Designing a minibinder for flagellar protein FlgN

The target is flagellar protein FlgN from Bacillota: MSVKQMAGQMPADNQQELRRIATEKLRLAKRFCELTAEQRAVISALPSEEAFVRMDALVKERQRCMDEFDRLSELATNLAIIESKATDGELRAISDELKTVLRDAAKLDTANKEALLAQREAMLKLIEQLKQGKQALGAYGRQGGSEAAFVDKNK

The minibinder starts as: MISEPEYLKAVAKGDEETIRRYLEELAEAKKVLEKDDDDVDVDELFKAVNMVGRHDVREVLKEKR

Folding the sequences together gives this model.
């Protein structure tokens, strides 16, 4: 079996396989973006246990997309050694769309991180308010001293 | 790739080598995200998106430790 036979007879099949891989990567990237957008919706429900369970599931689904994307990228790299990048208009179009989807995912990730930090700040603020209210109640039990704010607010 | 929770643990322990590696990886990913589309490969971009988007939600929401 000669190397020349394999190299000479498979360029169209390699090009078709590259298109299949790129299409699959695009599907995975769109799924990744969808999962990232779903994380955004879950963040508002944290720290409920249901929201944590949902977030963990979304993280795992995203990881599966990333792992499969990496696997496909490795396959495409091996095939691309034989052919130049962007020799196929369809491959170029898919590549351009992939970059758009990935940049959208990055924007969503940035927004998710900001939302998560904002949720953390809100939780910390509530904890501090409860602590101050608990301290005020404890101080009131000290003796019959009056707290004008307590009387005025009746709460 | 060093995760954000691993970074936070390294900070708590004073593990300066891990801290430096994480910050270098994050800085590299941010440089990639700033490239024009004509200057960046899809796989390069994907790795950068993964680096900047890694969060351990439970670690982020933990109160000070």
């Amino acid at each position: 079996m000669s190397v020349k036979q394999m190299a000479g007879q498979m360029p169209a099949d390699n090009q078709q396989e590259l298109r299949r891989i790129a299409t699959e990567k695009l599907r995975l990237a769109k799924r990744f973006c969808e999962l990232t957008a779903e994380q955004r919706a879950v963040i508002s429900a944290l720290p409920s246990e249901e929201a944590f369970v949902r977030m963990d599931a979304l993280v795992k689904e995203r990881q599966r997309c990333m792992d499969e994307f990496d696997r496909l990228s490795e396959l495409a790299t091996n095939l691309a050694i034989i052919e130049s990048k962007a020799t196929d208009g369809e491959l170029r179009a898919i590549s351009d769309e992939l970059k758009t989807v990935l940049r959208d995912a990055a924007k969503l990730d940035t927004a998710n991180k900001e939302a998560l930090l904002a949720q953390r700040e809100a939780m910390l603020k509530l904890i501090e308010q409860l602590k101050q209210g608990k301290q005020a109640l404890g101080a009131y039990g000290r003796q019959g001293g009056s707290e004008a704010a307590f009387v005025d607010k009746n709460k | 790739m060093i995760s954000e929770p691993e970074y936070l643990k390294a900070v708590a322990k004073g593990d300066e080598e891990t801290i430096r590696r994480y910050l270098e990886e994050l800085a590299e990913a941010k440089k990639v995200l700033e490239k024009d589309d004509d200057d960046v490969d899809v796989d390069e971009l994907f790795k950068a998106v993964n680096m900047v988007g890694r969060h351990d939600v439970r670690e982020v929401l933990k109160e000070k430790r």

All structures here are computed, and every effect on binding is a prediction drawn from the modelled interface rather than a measurement.

The first trial, V60->I, is predicted to make the binder hold the target no differently. V60, in the binder's third helix, rests against the target's L116 and makes a backbone hydrogen bond to its R120. Isoleucine keeps the L116 contact but loses that bond, and the binder's L61 also leaves L116. The extra carbon buys nothing evident, and the starting design remains the parent sequence.

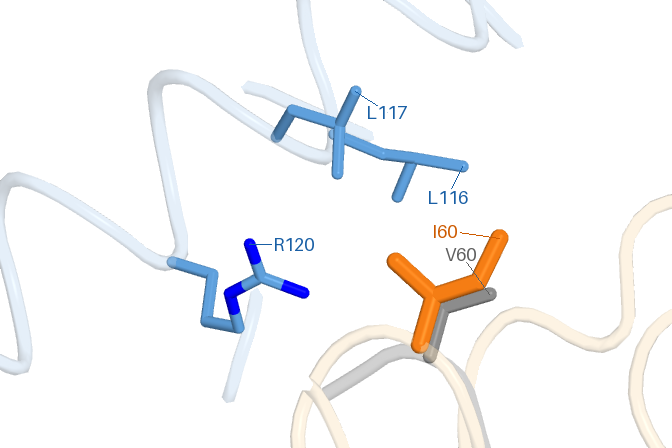
V60->I beside the target's L116, L117 and R120, with the old side chain gray, the new one orange and target residues blue. These views use one predicted model apiece and draw its polar contacts as dashes; the description keeps to bonds found in a majority of the models.

Carrying L45->Y, the binder is greatly improved in predicted binding. L45, in the third helix, lies against the target's K99, L102 and R103. Tyrosine keeps L102 and R103, and the pose shifts: the binder's F46 reaches the target's F32, and its D38 engages the target's K99 and R103, while its E4, L33 and K35 lose polar contacts. A broad ring plausibly suits a surface made of leucine and the flat end of arginine, though the gain may owe as much to the reseating. This variant becomes the parent sequence.

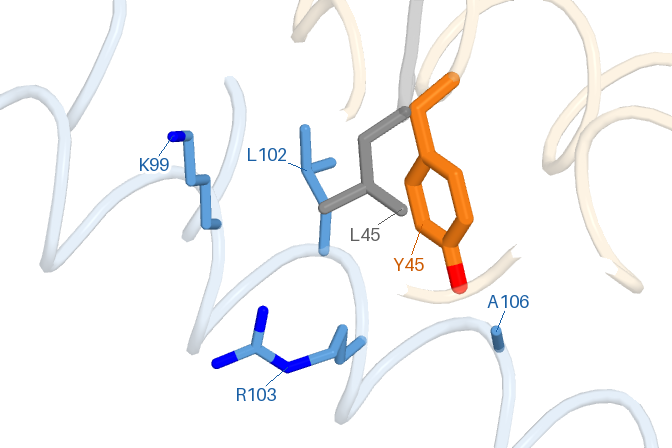
L45->Y with the target's K99, L102, R103 and A106.

V32->T classifies as neutral for predicted affinity and is not kept. Neither side chain at this position in the binder's second helix makes lasting contact with the target. In the following loop, the binder's D37 takes over from D38 in holding the target's K99 and R103, which suggests that these aspartates can stand in for each other.

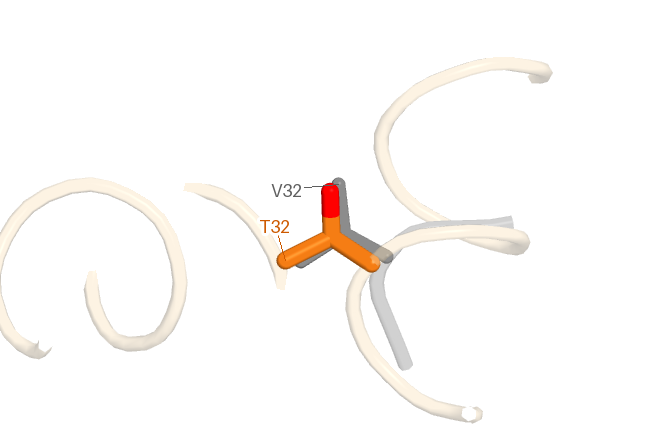
V32->T, with no target residue near enough to be drawn.

With F46->W + K64->A, predicted binding falls steeply. The binder's F46 sits in a hydrophobic patch formed by the target's F32, M66, F69 and L102. Tryptophan keeps these partners and adds a hydrogen bond to the target's D70, while alanine, near the end of the third helix, trades the target's F52 for M123. The pose moves, and the binder's V42 loses the target's F69 and its K47 the salt bridge to D70. The larger ring may pry the helix out of place, but the edits cannot be separated, and both are dropped.

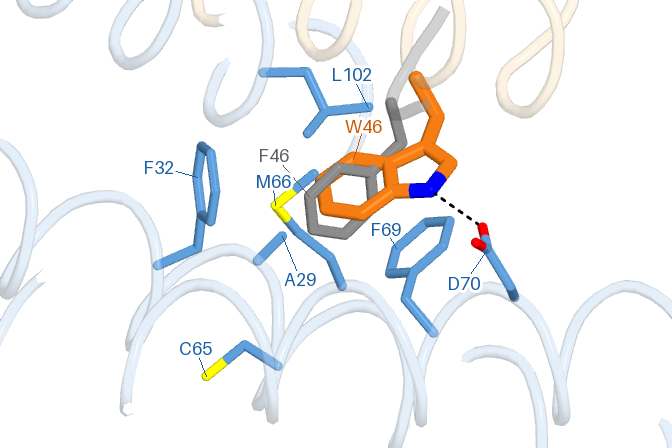
F46->W among target residues including F32, M66, F69, D70 and L102.

For D43->Y + V60->Y, the computed verdict is strongly detrimental. In the parent sequence, D43 forms a salt bridge with the target's K25 and a hydrogen bond with its S73, while V60 now nestles against the target's L116, L117 and R120. The variant cannot be placed reliably on the target, so there are no new contacts to read. Lost charge at 43 or crowding at 60 could be responsible, and neither edit stays.

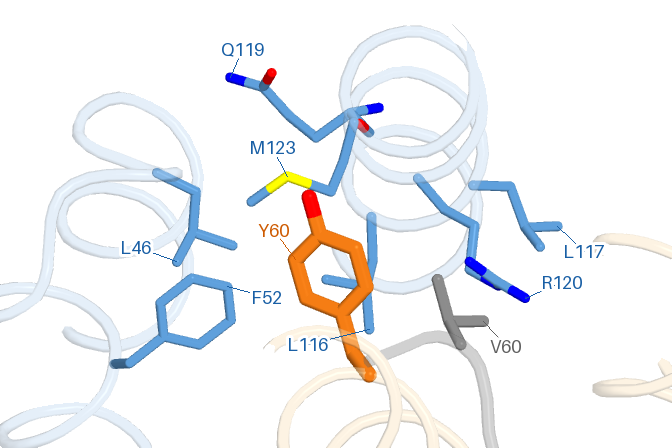
V60->Y with target residues including L46, F52, L116, L117 and R120.

K47->R is expected to leave the binder holding the target about as well as before. The third-helix lysine pairs with the target's D70, and arginine preserves that salt bridge while also leaning on the target's M66. The added contact brings no clear benefit, so the lysine stays.

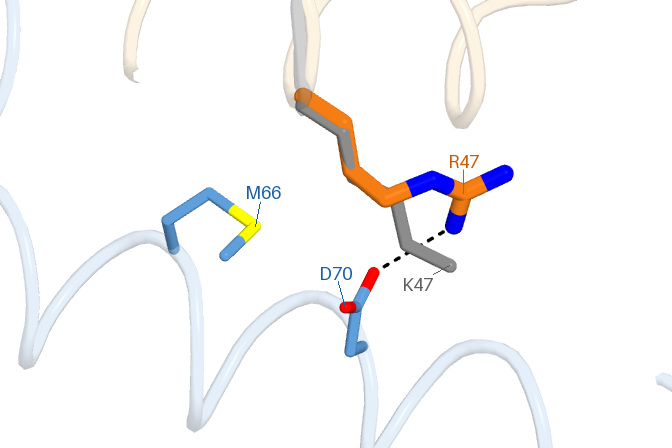
K47->R beside the target's M66 and D70.

Carrying D43->W, the binder is severely impaired in predicted binding. Again no dependable pose emerges, and this time a single edit is enough. Tryptophan cannot replace the carboxylate's salt bridge to the target's K25, and it brings a large ring to the polar spot beside S73. The same problem could explain the earlier tyrosine pair, which leaves the effect of V60->Y unknown. D43 is retained.

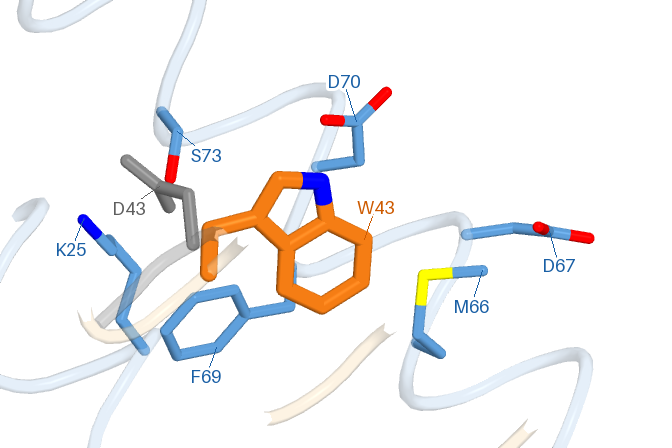
D43->W laid onto the earlier design's pose, with target residues including K25, F69, D70 and S73.

G53->N + R58->H is classed as strongly affinity-reducing in the prediction. Both sit in the binder's third helix. G53 only grazes the target's R62 and D109, whereas asparagine hydrogen-bonds to both and to the target's Q39. Meanwhile, histidine gives up R58's salt bridge to the target's D56 and its packing on V59. The lost charge pair may outweigh the new bonds, or asparagine may crowd a close approach between helices. This trial cannot tell which, and the pair is discarded.

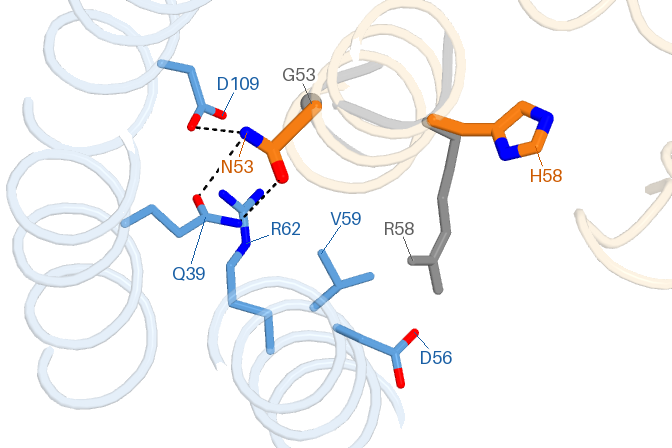
G53->N + R58->H with the target's Q39, D56, V59, R62 and D109.

With D38->E + K47->H, predicted binding stays put. In the binder's loop, glutamate keeps the backbone hydrogen bond to the target's K99 but loses the salt bridge to R103. Histidine rests on the target's M66 instead of pairing with D70, and that acid now lies close to the binder's like-charged D43. The lost salt bridges appear dispensable, and the parent sequence is unchanged.

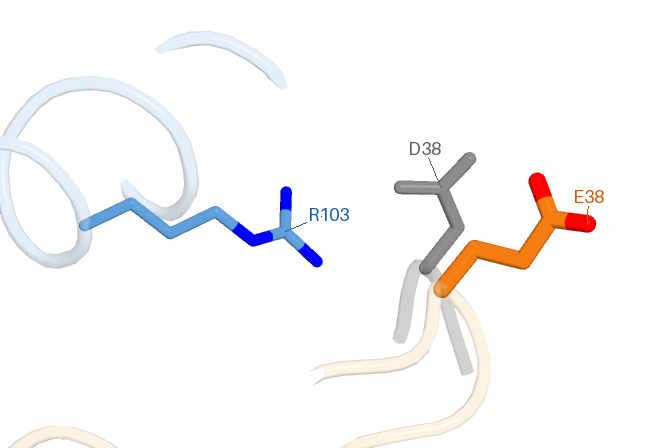
D38->E near the target's R103.

The modelled verdict on N50->Q is heavily detrimental. Midway along the binder's third helix, N50 packs against the target's F32 and M66 and hydrogen-bonds to its Q63. Glutamine, longer by one methylene, keeps M66 but leaves F32 and bonds to D70 instead. The pose shifts, and the binder's V49 loses the target's A105 while its D38 lets go of K99 and R103. The amide's reach seems to matter here, and N50 stays.

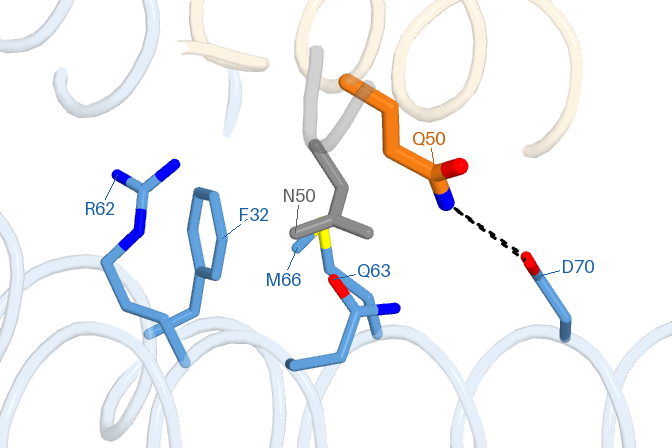
N50->Q with the target's F32, R62, Q63, M66 and D70.

V60->I + K64->M makes the binder hold the target better, by prediction. The binder's K64 touches only the target's F52, whereas methionine spreads across L46, F52, Q119, R120 and M123, a largely nonpolar surface that should suit a flexible, uncharged side chain. Isoleucine keeps the target's L116 and L117 but loses R120. Since V60->I was neutral alone, methionine is the likelier contributor, but that test used an earlier parent sequence and K64->M is not isolated. Both edits enter the parent sequence, whose loop now holds the target's R103 through K35 and D37.

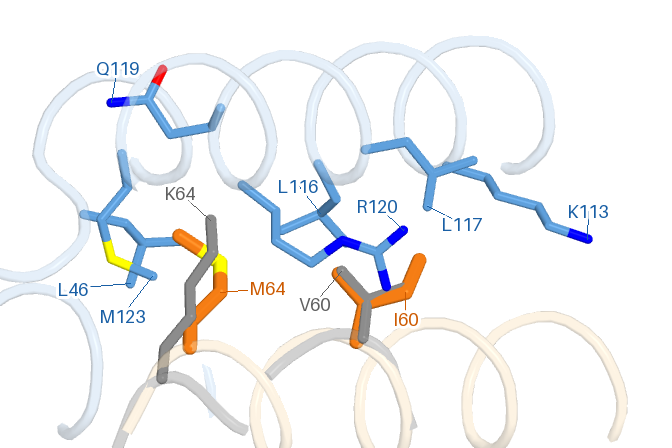
V60->I + K64->M with target residues including L46, L116, L117, Q119, R120 and M123.

Carrying K47->R on this new background, the binder is essentially unchanged in predicted binding. Lysine now both lies on the target's M66 and pairs with its D70, so arginine merely repeats those contacts. The binder's K35 and Y45 lose hydrogen bonds to the target's R103 at no apparent cost. The edit is not adopted.

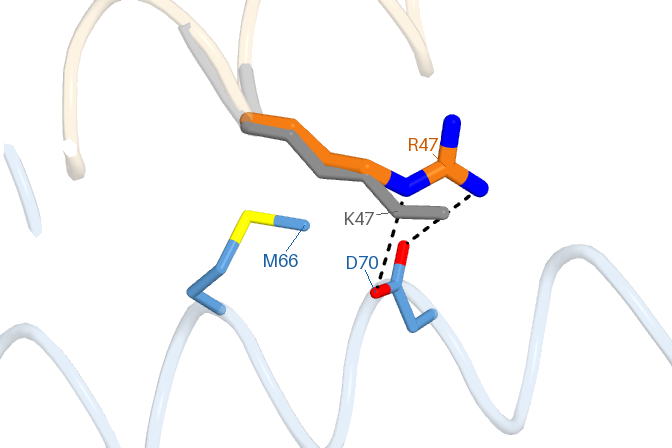
K47->R with the target's M66 and D70.

V57->H falls in the affinity-reducing class, as computed. V57, in the binder's third helix, fits against the target's M55 and L116. Histidine keeps L116 but leaves M55, turning to the target's D109 and K113 and hydrogen-bonding to the D109 backbone. Some distant loop contacts with the target's K99 and R103 also disappear. The new bond probably fails to repay the loss of a compact hydrophobic fit, and valine remains.

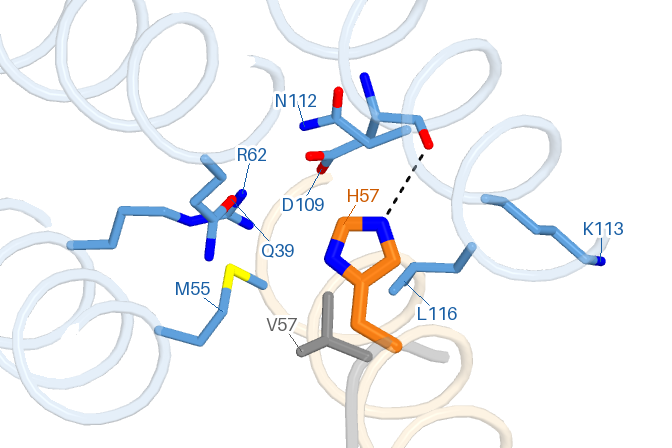
V57->H among target residues including M55, D109, K113 and L116.

With R58->K, predicted binding goes down. Lysine preserves the salt bridge to the target's D56, and the binder's R65 joins in, but the packing on the target's V59 is gone, as are some of the loop's contacts with K99 and R103. Charge alone therefore seems insufficient: arginine's longer, flatter side chain may be needed to reach the acid while covering the valine. That also fits the earlier histidine variant, which did neither. R58 is kept.

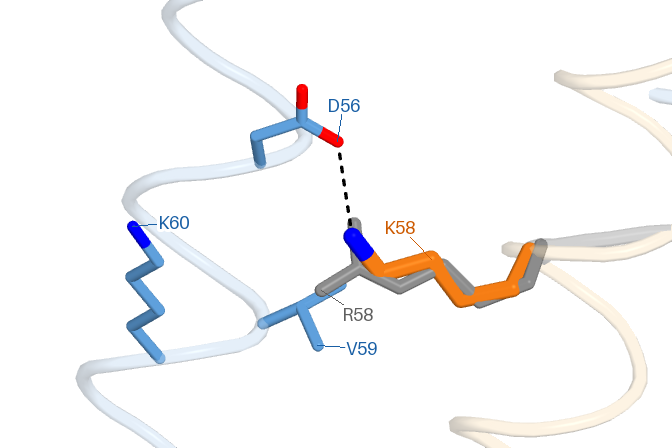
R58->K with the target's D56, V59 and K60.

The predicted verdict on R65->Q is inconsequential. This is the binder's C-terminal residue, and both side chains rest on the target's F52, so the charge seems to matter little. Far away, the binder's loop reshuffles its hold on the target's K99 and R103, with D36 and D38 stepping in. The parent sequence stands.

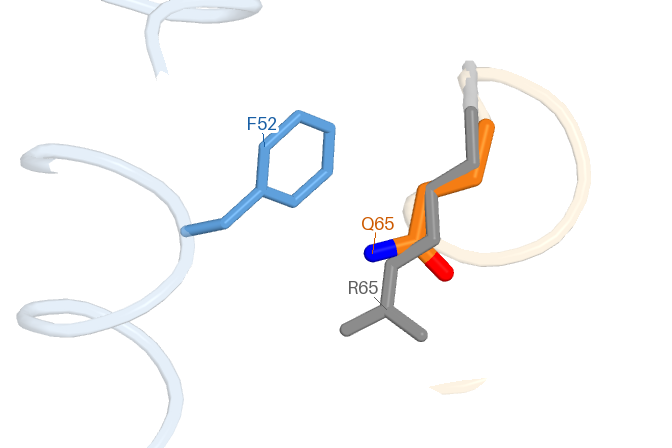
R65->Q beside the target's F52.

N50->D is predicted to make the binder hold the target less well. Aspartate has nearly the shape of asparagine and still packs on the target's F32 and M66, but the hydrogen bond to Q63 is lost, and the binder's Y45 loses its bond to the target's R103. A charge beside those hydrophobic residues is probably costly. Both replacements at 50 forfeit Q63, suggesting that the site wants a short, neutral amide, and asparagine is retained.

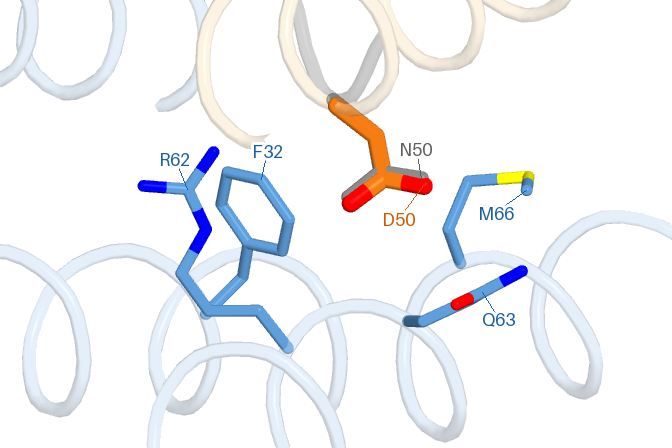
N50->D with the target's F32, R62, Q63 and M66.

Carrying E63->Q, the binder is about level with the parent sequence in predicted binding. Late in the binder's third helix, E63 lies against the target's R120 and forms a salt bridge with it. Glutamine substitutes a hydrogen bond, which apparently serves as well, and the edit is not carried forward.

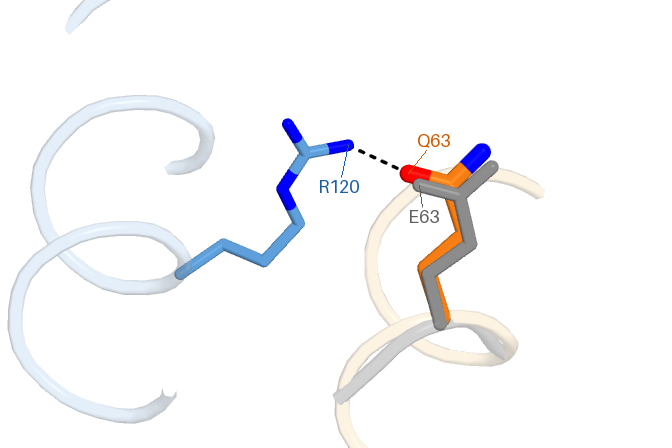
E63->Q beside the target's R120.

The best design overall carries L45->Y + V60->I + K64->M. Its modelled interface is confident, and it is predicted to bind far better than the starting design.

Its sequence is: MISEPEYLKAVAKGDEETIRRYLEELAEAKKVLEKDDDDVDVDEYFKAVNMVGRHDVREILKEMR

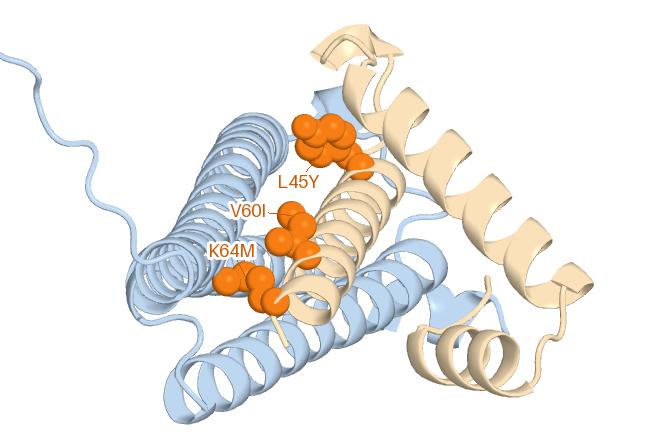
The whole final complex, with the target pale blue, the binder pale orange and the side chains that differ from the start as orange spheres.

The predictions favor a binder that lays one long helix against FlgN, with hydrophobic contacts at both ends. At one end, the binder's V42, F46 and V49 cover the target's F32, M66, F69, L102 and A106, and tyrosine is preferred to leucine at binder position 45, against the target's L102 and R103. At the other, they favor a compact nonpolar residue at 57 for the target's M55 and L116, and isoleucine at 60 together with methionine at 64, flanking L61, for the surface around the target's L46, F52, L117 and M123.

The favored polar anchors are specific: aspartate at binder position 43 for the target's K25 and S73, asparagine at 50 for its Q63, and arginine at 58 for its D56 and V59. Binder positions 32, 38, 47, 63 and 65 tolerate the substitutions tried, and the acidic loop has several ways to meet the target's K99 and R103.

The predictions argue against a bulky aromatic at 43, a longer or charged residue at 50, histidine at 57 and lysine at 58. Tryptophan at 46, asparagine at 53, histidine at 58, tyrosine at 60 and alanine at 64 are suspect, though each appears only in a pair. A new hydrogen bond is no reason in itself to expect tighter binding, since several variants gain one, lose existing contacts and fare worse.